# Mutating a minibinder against a DUF7683 domain-containing protein

The target is a DUF7683 domain-containing protein from Streptomycetaceae.

Target sequence: MSSEDLGAVWVLQGFSKVDDFLRTEFPIGREQIMQLREVITPDADDPWMFDGYDVPIELWPAVDAILQCGPPDPGLDYQTGCYAAD

Starting binder sequence: SWDAIERLAREMLERVENDPELRGAEAGRVIRRNAERILEGIEEGADAARQAVRRAIRMFFVKAEEFRRKGLDRQAEILEDFAERLRELLDRQ

In silico complex, binder last:
């Protein structure tokens, strides 16, 4: 089994600015998370980005180039997130 | 007042330290990291504090939902409780 089958599922999460509930998720592949952590530097004790990290709007051109996720929704705040695979 | 939010963040850290089901578990890591970010934000200023608290609320609800799907209802309830208490305090700011 690959590490992805036993490991983590990374996502780009959009949260409502009004109520903070999750509204959108966009998948991030393993190769993409490796590229993304050079743009959004994770904490030293979390090199695989298992925690959630803010995605500032200033970084969106770089994030979109990696993820091909399209333009940001102005009503949402974005973070990376990670779920454990079943 | 940030004093109440600071006290809650410290309560979150104590909860992780004192609960064997949280130590070494993903729920405990999520709580600890967000409590630390809140405390750091409070020292930096109001905008940073507000952002750290909103991040914590968002992560706690998302992770609680994931934990419920895995049958980890107690961990989910702990996260939901902290998120609701943080939201209540933040609304008073």
């Amino acid at each position: 089994m690959s590490s992805e089958d036993l490991g983590a599922v990374w996502v780009l999460q959009g949260f409502s600015k009004v109520d903070d509930f999750l509204r959108t998720e966009f998948p991030i592949g393993r190769e993409q998370i490796m590229q993304l952590r050079e743009v959004i530097t994770p904490d030293a004790d979390d090199p695989w980005m298992f925690d959630g990290y803010d995605v500032p709007i200033e970084l969106w051109p770089a994030v979109d180039a990696i993820l091909q996720c399209g333009p940001p929704d102005p009503g949402l705040d974005y973070q990376t997130g990670c779920y454990a695979a079943d | 007042s940030w004093d109440a939010i600071e006290r809650l963040a410290r309560e979150m850290l104590e909860r992780v330290e004192n609960d064997p089901e949280l130590r070494g578990a993903e729920a405990g890591r999520v709580i600890r990291r967000n409590a630390e970010r809140i405390l750091e934000g409070i020292e930096e200023g109001a905008d940073a504090a507000r952002q750290a608290v909103r991040r914590a609320i968002r992560m706690f609800f998302v992770k609680a939902e994931e934990f419920r799907r895995k049958g980890l209802d107690r961990q989910a309830e702990i996260l939901e409780d902290f998120a609701e208490r943080l939201r209540e305090l933040l609304d008073r700011q």

Nothing here has been tested at the bench: the structures and all effects on binding are a model's predictions.

1. The first design mutates the binder's third helix with Arg54Trp and Ile57His. Predicted binding is far weaker, so the starting design stays. Arg54 forms a salt bridge with the target's Asp20 and a hydrogen bond to its Lys17 backbone, while Ile57 makes no lasting contact. The mutant cannot be placed reliably on the target, so there are no new contacts to read. Losing the charge pair is a plausible cause, but histidine could also disturb the binder's own packing.

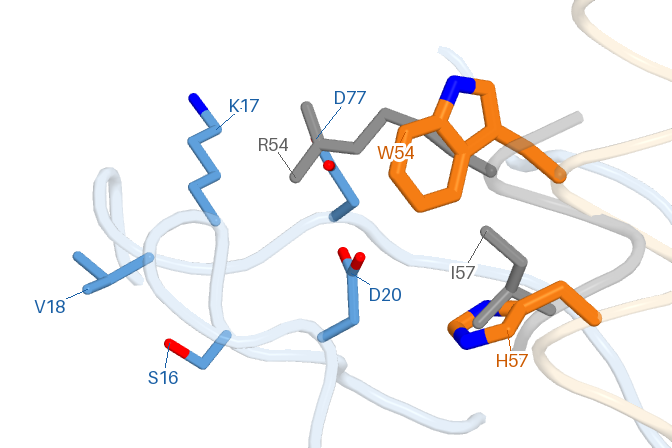
Arg54Trp and Ile57His near target Lys17, Asp20 and Asp77, with old side chains in gray, new ones in orange and target residues in blue. The close-ups each come from a single predicted structure, whose polar contacts are dashed; the text follows the consensus of the predictions, so the two can differ.

2. Arg37His in helix 2 comes with Val62Trp in helix 3, and the design scores far below the start. Arg37 pairs with the target's Asp43 and Asp51, whereas histidine keeps only a hydrogen bond to Asp43. Val62 sits against target Phe15, Leu22 and Tyr83; tryptophan leaves Leu22 and spreads onto Gln13, Gly81 and Cys82. Binder Arg58 also loses its salt bridge to target Asp20, which suggests that the larger ring gains its contacts at a neighbor's expense.

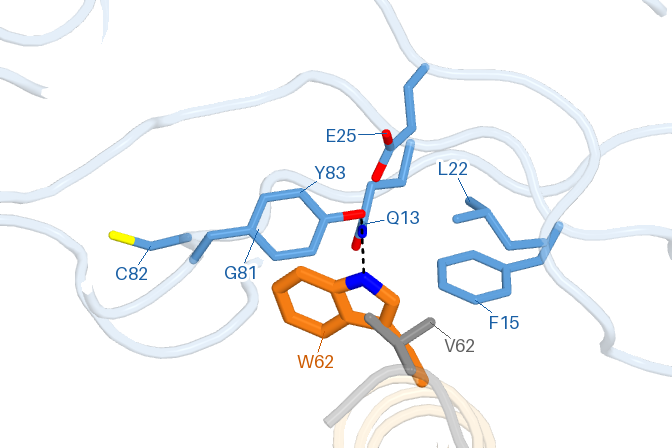
Val62Trp among target Gln13, Phe15, Leu22 and Tyr83.

3. Arg55Ile, alone in helix 3, is predicted to impair binding. The arginine lies against the target's Asp54 and pairs with its charge, while isoleucine rests on target Gln79. A small nonpolar contact appears to be a poor exchange for that salt bridge, and Arg55 stays.

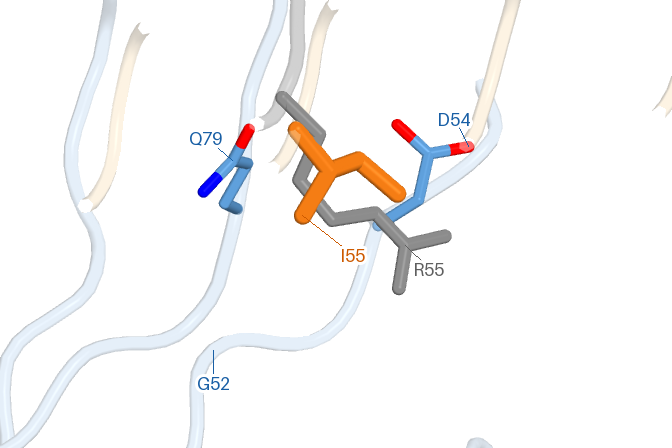
Arg55Ile beside target Gly52, Asp54 and Gln79.

4. Arg32Val, in helix 2, leaves predicted binding about the same. Neither side chain engages the target consistently, so an arginine without a partner seems to add little. The mutation is not kept.

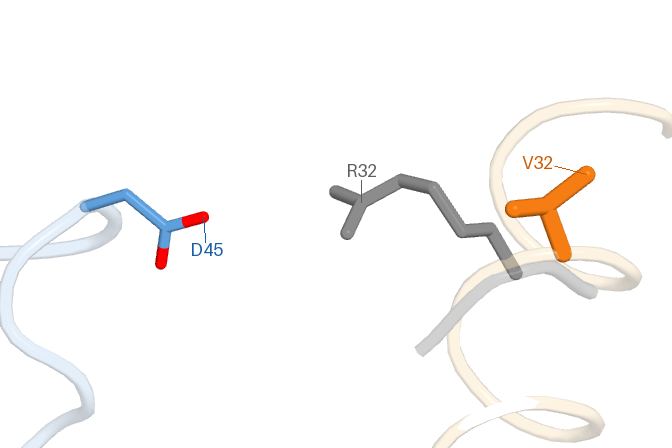
Arg32Val shown with target Asp45.

5. Met59Arg, in helix 3, is predicted to improve binding. Methionine rests against the target's Asp51 and Gly52, whereas arginine hydrogen-bonds to its Gln13 and Gln79. This polar patch probably suits a long side chain with hydrogen-bond donors at its tip, enough to outweigh binder Arg33 no longer lying against target Asp43. This becomes the best design so far, and Arg59 is carried forward.

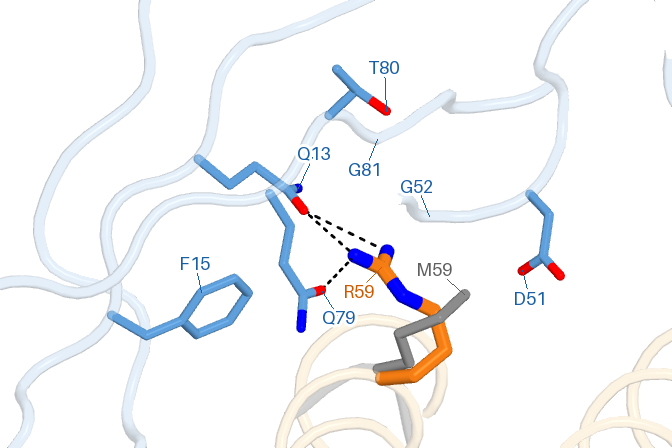
Met59Arg with target Gln13, Asp51, Gly52 and Gln79.

6. Arg54Asp in helix 3 and Arg87Lys in helix 4 make a poorer predicted binder than the best design so far. The binder's position 54 goes from pairing with target Asp20 to placing a negative charge beside it. Lys87 does form a salt bridge to Asp20, replacing Arg87's hydrogen bond to the target's Asp19 backbone. Repulsion between the carboxylates is the likelier problem, though the mutations are not separated.

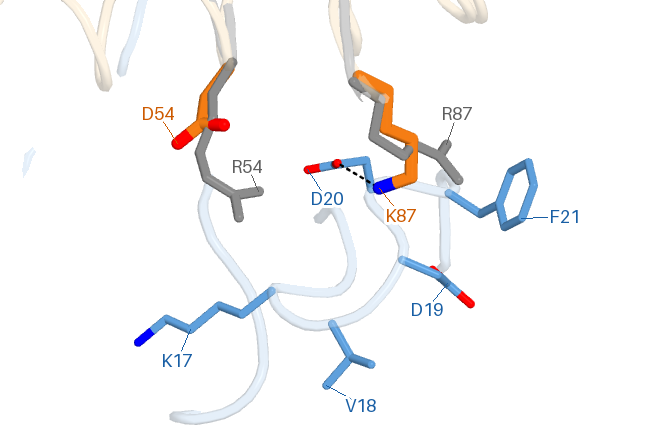
Arg54Asp and Arg87Lys around target Lys17, Asp19, Asp20 and Phe21.

7. With Phe61Tyr and Glu66Tyr, both in helix 3, the design is less likely to bind, by the model. Phe61 touches the target's Phe21, a contact that tyrosine does not hold. Tyr66 still lies on target Tyr83 but lacks the glutamate's hydrogen bond to the Ala84 backbone. Either loss could matter, and neither mutation is retained.

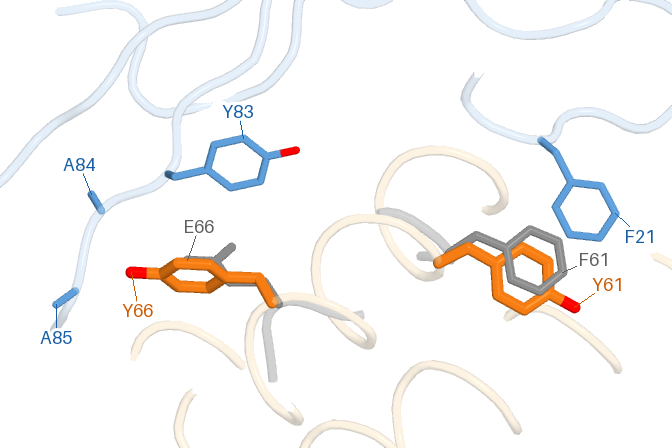
Phe61Tyr and Glu66Tyr with target Phe21, Tyr83 and Ala84.

8. Arg33Trp in helix 2, paired with Arg59Tyr in helix 3, scores below the best design so far. Arg33 forms salt bridges with Asp43, Asp45 and Asp51 in an acidic target loop; tryptophan covers Asp43, Asp51 and Tyr53 but offers no countercharge. Tyr59 exchanges the hydrogen bonds to target Gln13 and Gln79 for ones to the Phe50 and Cys82 backbone. Binder Glu36 also ends up near target Asp45, so poorer charge matching is a reasonable explanation.

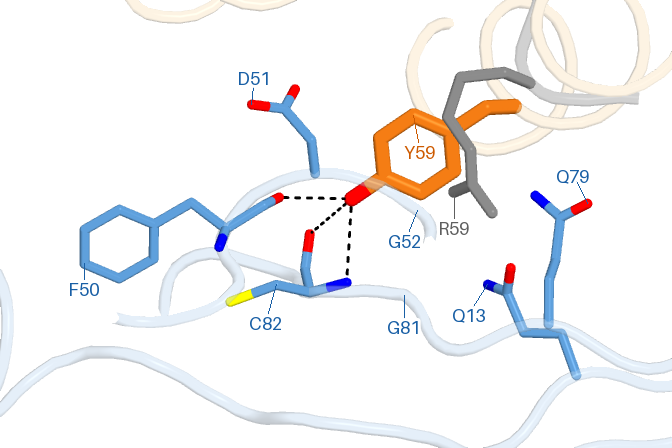
Arg59Tyr with target Gln13, Phe50, Asp51, Gln79 and Cys82.

9. Phe61Arg and Lys70Phe, both in helix 3, give a better predicted binder. Arg61 keeps the contact with target Phe21 and adds hydrogen bonds to the Asp19 and Asp20 backbone, as a side chain with a long stem and a polar tip can. Position 70 moves from the target's Asp86 to its nonpolar Met1 and Ala84. Binder Arg54 and Arg58 gain salt bridges to target Asp77 and Asp54, respectively, while Arg59 lets go of its glutamine partners. The credit cannot be divided here, and both mutations join the best design so far.

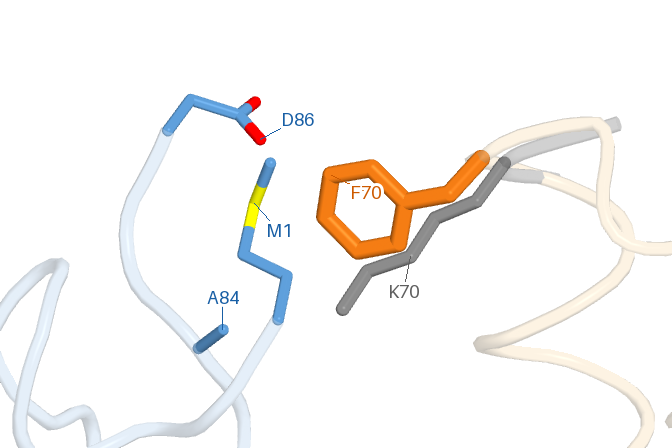
Lys70Phe near target Met1, Ala84 and Asp86.

10. Arg59His and Lys63Leu go in a turn apart on helix 3, and predicted binding is much weaker. In the best design so far, Arg59 pairs with target Asp51 and hydrogen-bonds to the Phe50 backbone; the shorter, mostly neutral histidine only grazes Asp51. Leu63 gives up the lysine's faint contact with target Cys82. The larger loss appears to be at position 59, although binder Arg58, Arg61 and Glu66 also shed polar contacts.

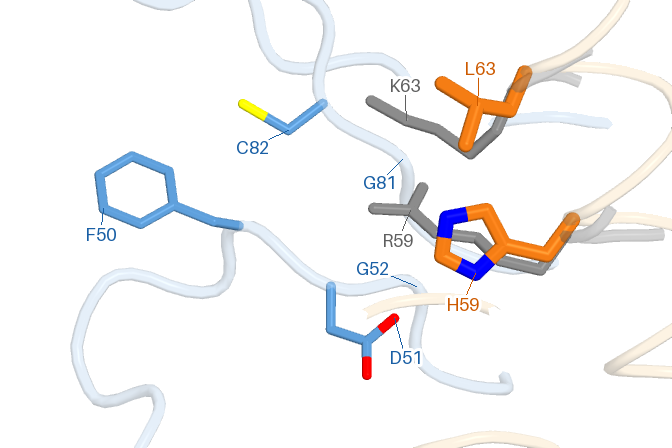
Arg59His and Lys63Leu beside target Phe50, Asp51 and Cys82.

11. Glu40Arg in helix 2 and Phe67Tyr in helix 3 make the design more likely to bind, by the model. Neither position holds a contact with the target before or after, so direct contacts do not explain the result. Elsewhere the changes are mixed: binder Arg54 gains a hydrogen bond to the target's Lys17 backbone, for example, while Arg58 loses its salt bridge to target Asp54. A more positive binder may suit this acidic target, but that is conjecture. Both mutations are carried forward.

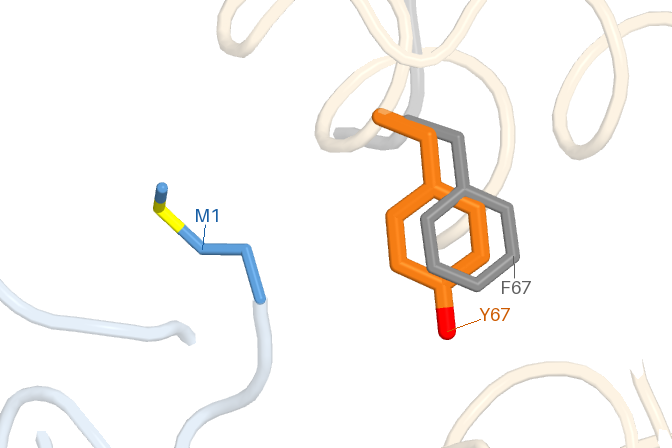
Phe67Tyr shown with target Met1.

12. Arg59Asn and Phe70Val, in helix 3, are predicted to impair binding. Arg59 now hydrogen-bonds to the target's Gln13 and Thr80 backbone, whereas asparagine bonds only to Gln79. Phe70 nestles against target Met1, Leu6 and Ala84, and valine keeps none of those contacts. Both replacements are shorter, and this design alone cannot tell which loss of reach matters.

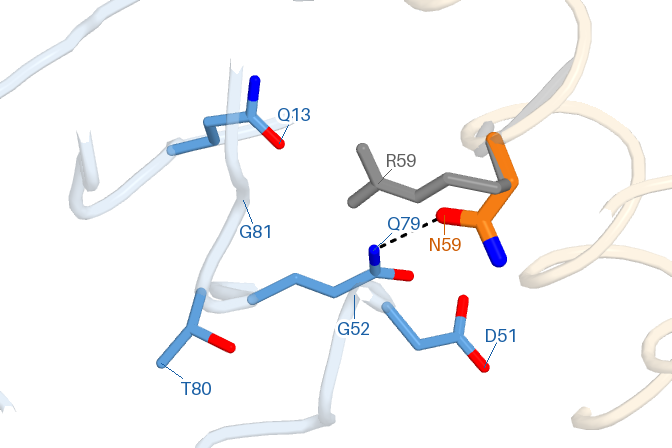
Arg59Asn with target Gln13, Gln79 and Thr80.

13. Phe70Arg on its own scores about level with the best design so far. The ring's contacts with target Met1, Leu6 and Ala84 shrink to a light touch on Ala84, at no evident cost. That packing therefore seems dispensable, which points tentatively to position 59 for the loss in design 12 and to Arg61 for the gain in design 9. Phe70 stays.

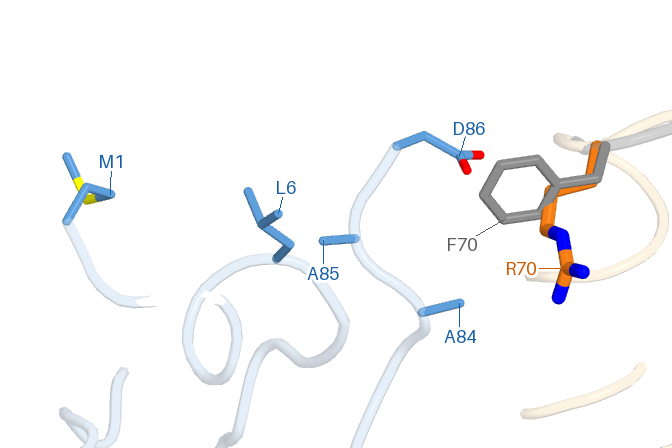
Phe70Arg near target Met1, Leu6, Ala84 and Asp86.

14. Glu26Pro in helix 2 and Glu66Met in helix 3 yield a far poorer predicted binder. Glu26 touches the target's Ser2 and hydrogen-bonds to its Ser3 backbone, while proline contacts target Asp86 instead. Met66 lies on target Tyr83 and Ala84 but, like tyrosine in design 7, loses the backbone hydrogen bond. Those missing bonds may account for the drop, and proline, which lacks a backbone NH, might also strain its helix.

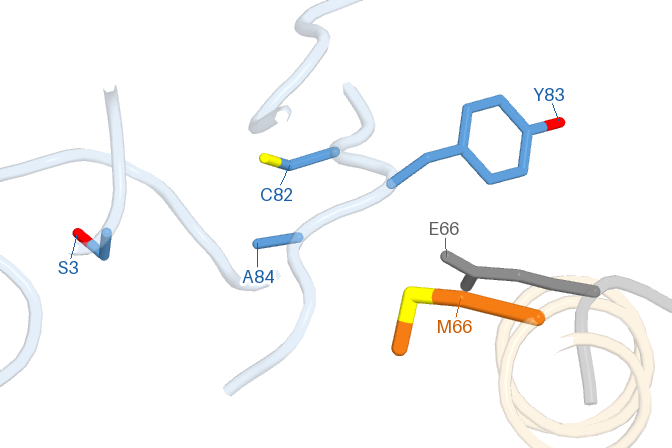
Glu66Met with target Ser3, Cys82, Tyr83 and Ala84.

15. The design with Arg29Leu in helix 2 and Arg58Gln in helix 3 scores far below the best so far. Leucine gives up Arg29's salt bridge to target Glu4 and finds no other partner. Arg58 lies across the target's Phe15 while pairing with its Asp20 and Asp77. Glutamine keeps the Phe15 contact and hydrogen-bonds to Asp20 and Gln79, but carries no charge. Neutral contacts apparently cannot make up for the salt bridges removed at these two positions.

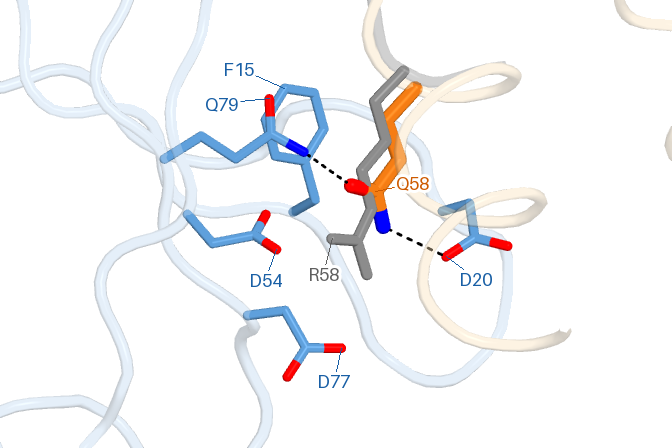
Arg58Gln among target Phe15, Asp20, Asp77 and Gln79.

16. Arg58Phe and Glu66Phe, both in helix 3, are predicted to impair binding severely. The model finds no dependable arrangement for the complex, so the explanation rests on what is removed. Phenylalanine can reproduce neither Arg58's salt bridges to target Asp20 and Asp77 nor Glu66's hydrogen bond to the target's Ala84 backbone.

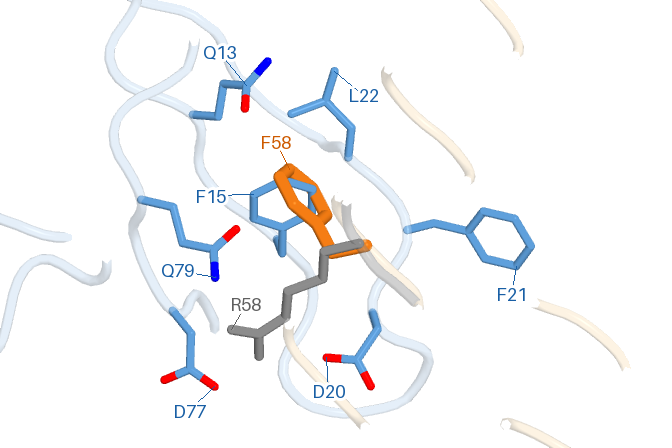
Arg58Phe, laid onto the earlier design's pose, with target Phe15, Asp20 and Asp77.

17. With Arg58Leu and Val62Asp in helix 3, predicted binding is far weaker. Leucine still touches the target's Phe15 and Asp20, but the salt bridges to Asp20 and Asp77 are gone. Where Val62 fits against target Gln13, Phe15 and Tyr83, aspartate hydrogen-bonds to Gln13 and Tyr83 and brings its charge close to target Glu25. The design probably suffers from both lost attraction and new repulsion.

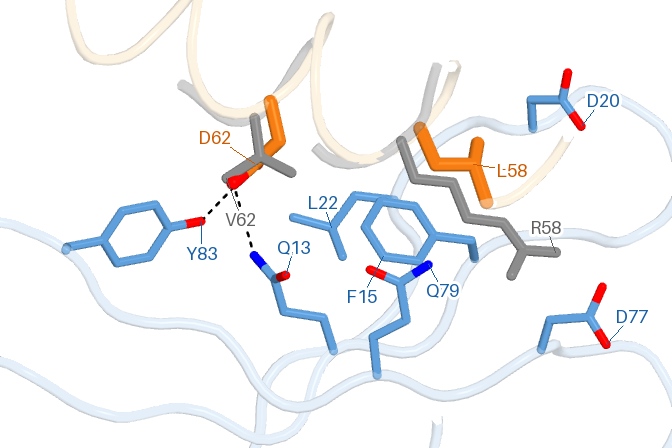
Arg58Leu and Val62Asp with target Gln13, Phe15, Asp20, Asp77 and Tyr83.

18. Arg59Tyr in helix 3 and Arg87Lys in helix 4 make the design much less likely to bind, by the model. Lysine preserves the salt bridge that Arg87 now makes with target Asp20. Tyr59 abandons the target's Gln13 and Thr80, lying on Asp51 and Gly52 and bonding to the Phe50 backbone, while binder Arg33 and Arg54 lose some contacts. Tyrosine looks the more disruptive change, but each mutation also appears in an earlier, lower-scoring pair, and neither is tested alone.

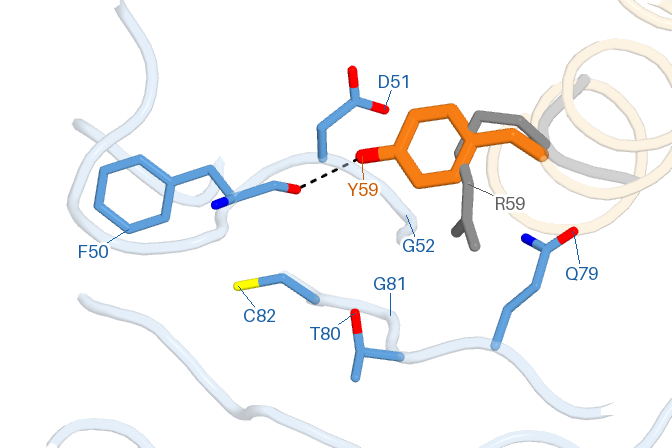
Arg59Tyr beside target Phe50, Asp51, Gly52 and Thr80.

The overall best is design 11, which carries Glu40Arg, Met59Arg, Phe61Arg, Phe67Tyr and Lys70Phe. It is a far better predicted binder than the start, and its interface is modelled with confidence.

Final binder sequence: SWDAIERLAREMLERVENDPELRGAEAGRVIRRNAERILRGIEEGADAARQAVRRAIRRFRVKAEEYRRFGLDRQAEILEDFAERLRELLDRQ

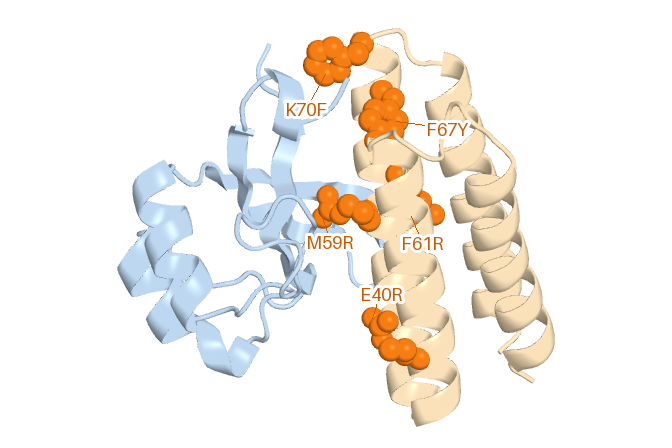
The whole final complex, with the target in pale blue, the binder in pale orange and side chains that differ from the start as orange spheres.

The predictions favor a binder that meets this target's acidic residues with well-placed arginines. On helix 3, Arg54 and Arg58 pair with target Asp20 and Asp77, supported at Asp20 by Arg87 from helix 4. On helix 2, Arg33 and Arg37 face the target loop bearing Asp43, Asp45 and Asp51, and Arg29 reaches target Glu4. Single mutations support arginine over isoleucine at binder position 55 and over methionine at 59, where its partners vary between designs. The case for the others, including Arg61 against target Phe21 and the Asp19 backbone, rests on paired mutations.

Alongside these charges, the model prefers a small nonpolar residue at binder position 62, against target Phe15 and Tyr83, and a glutamate at 66 that can hydrogen-bond to the target's Ala84 backbone. Binder positions 32 and 70 look more forgiving. The changes to avoid, by these predictions, are replacing an engaged arginine with a neutral or aromatic residue, putting a carboxylate near target Asp20 or Glu25, and giving up backbone hydrogen bonds for nonpolar contact alone.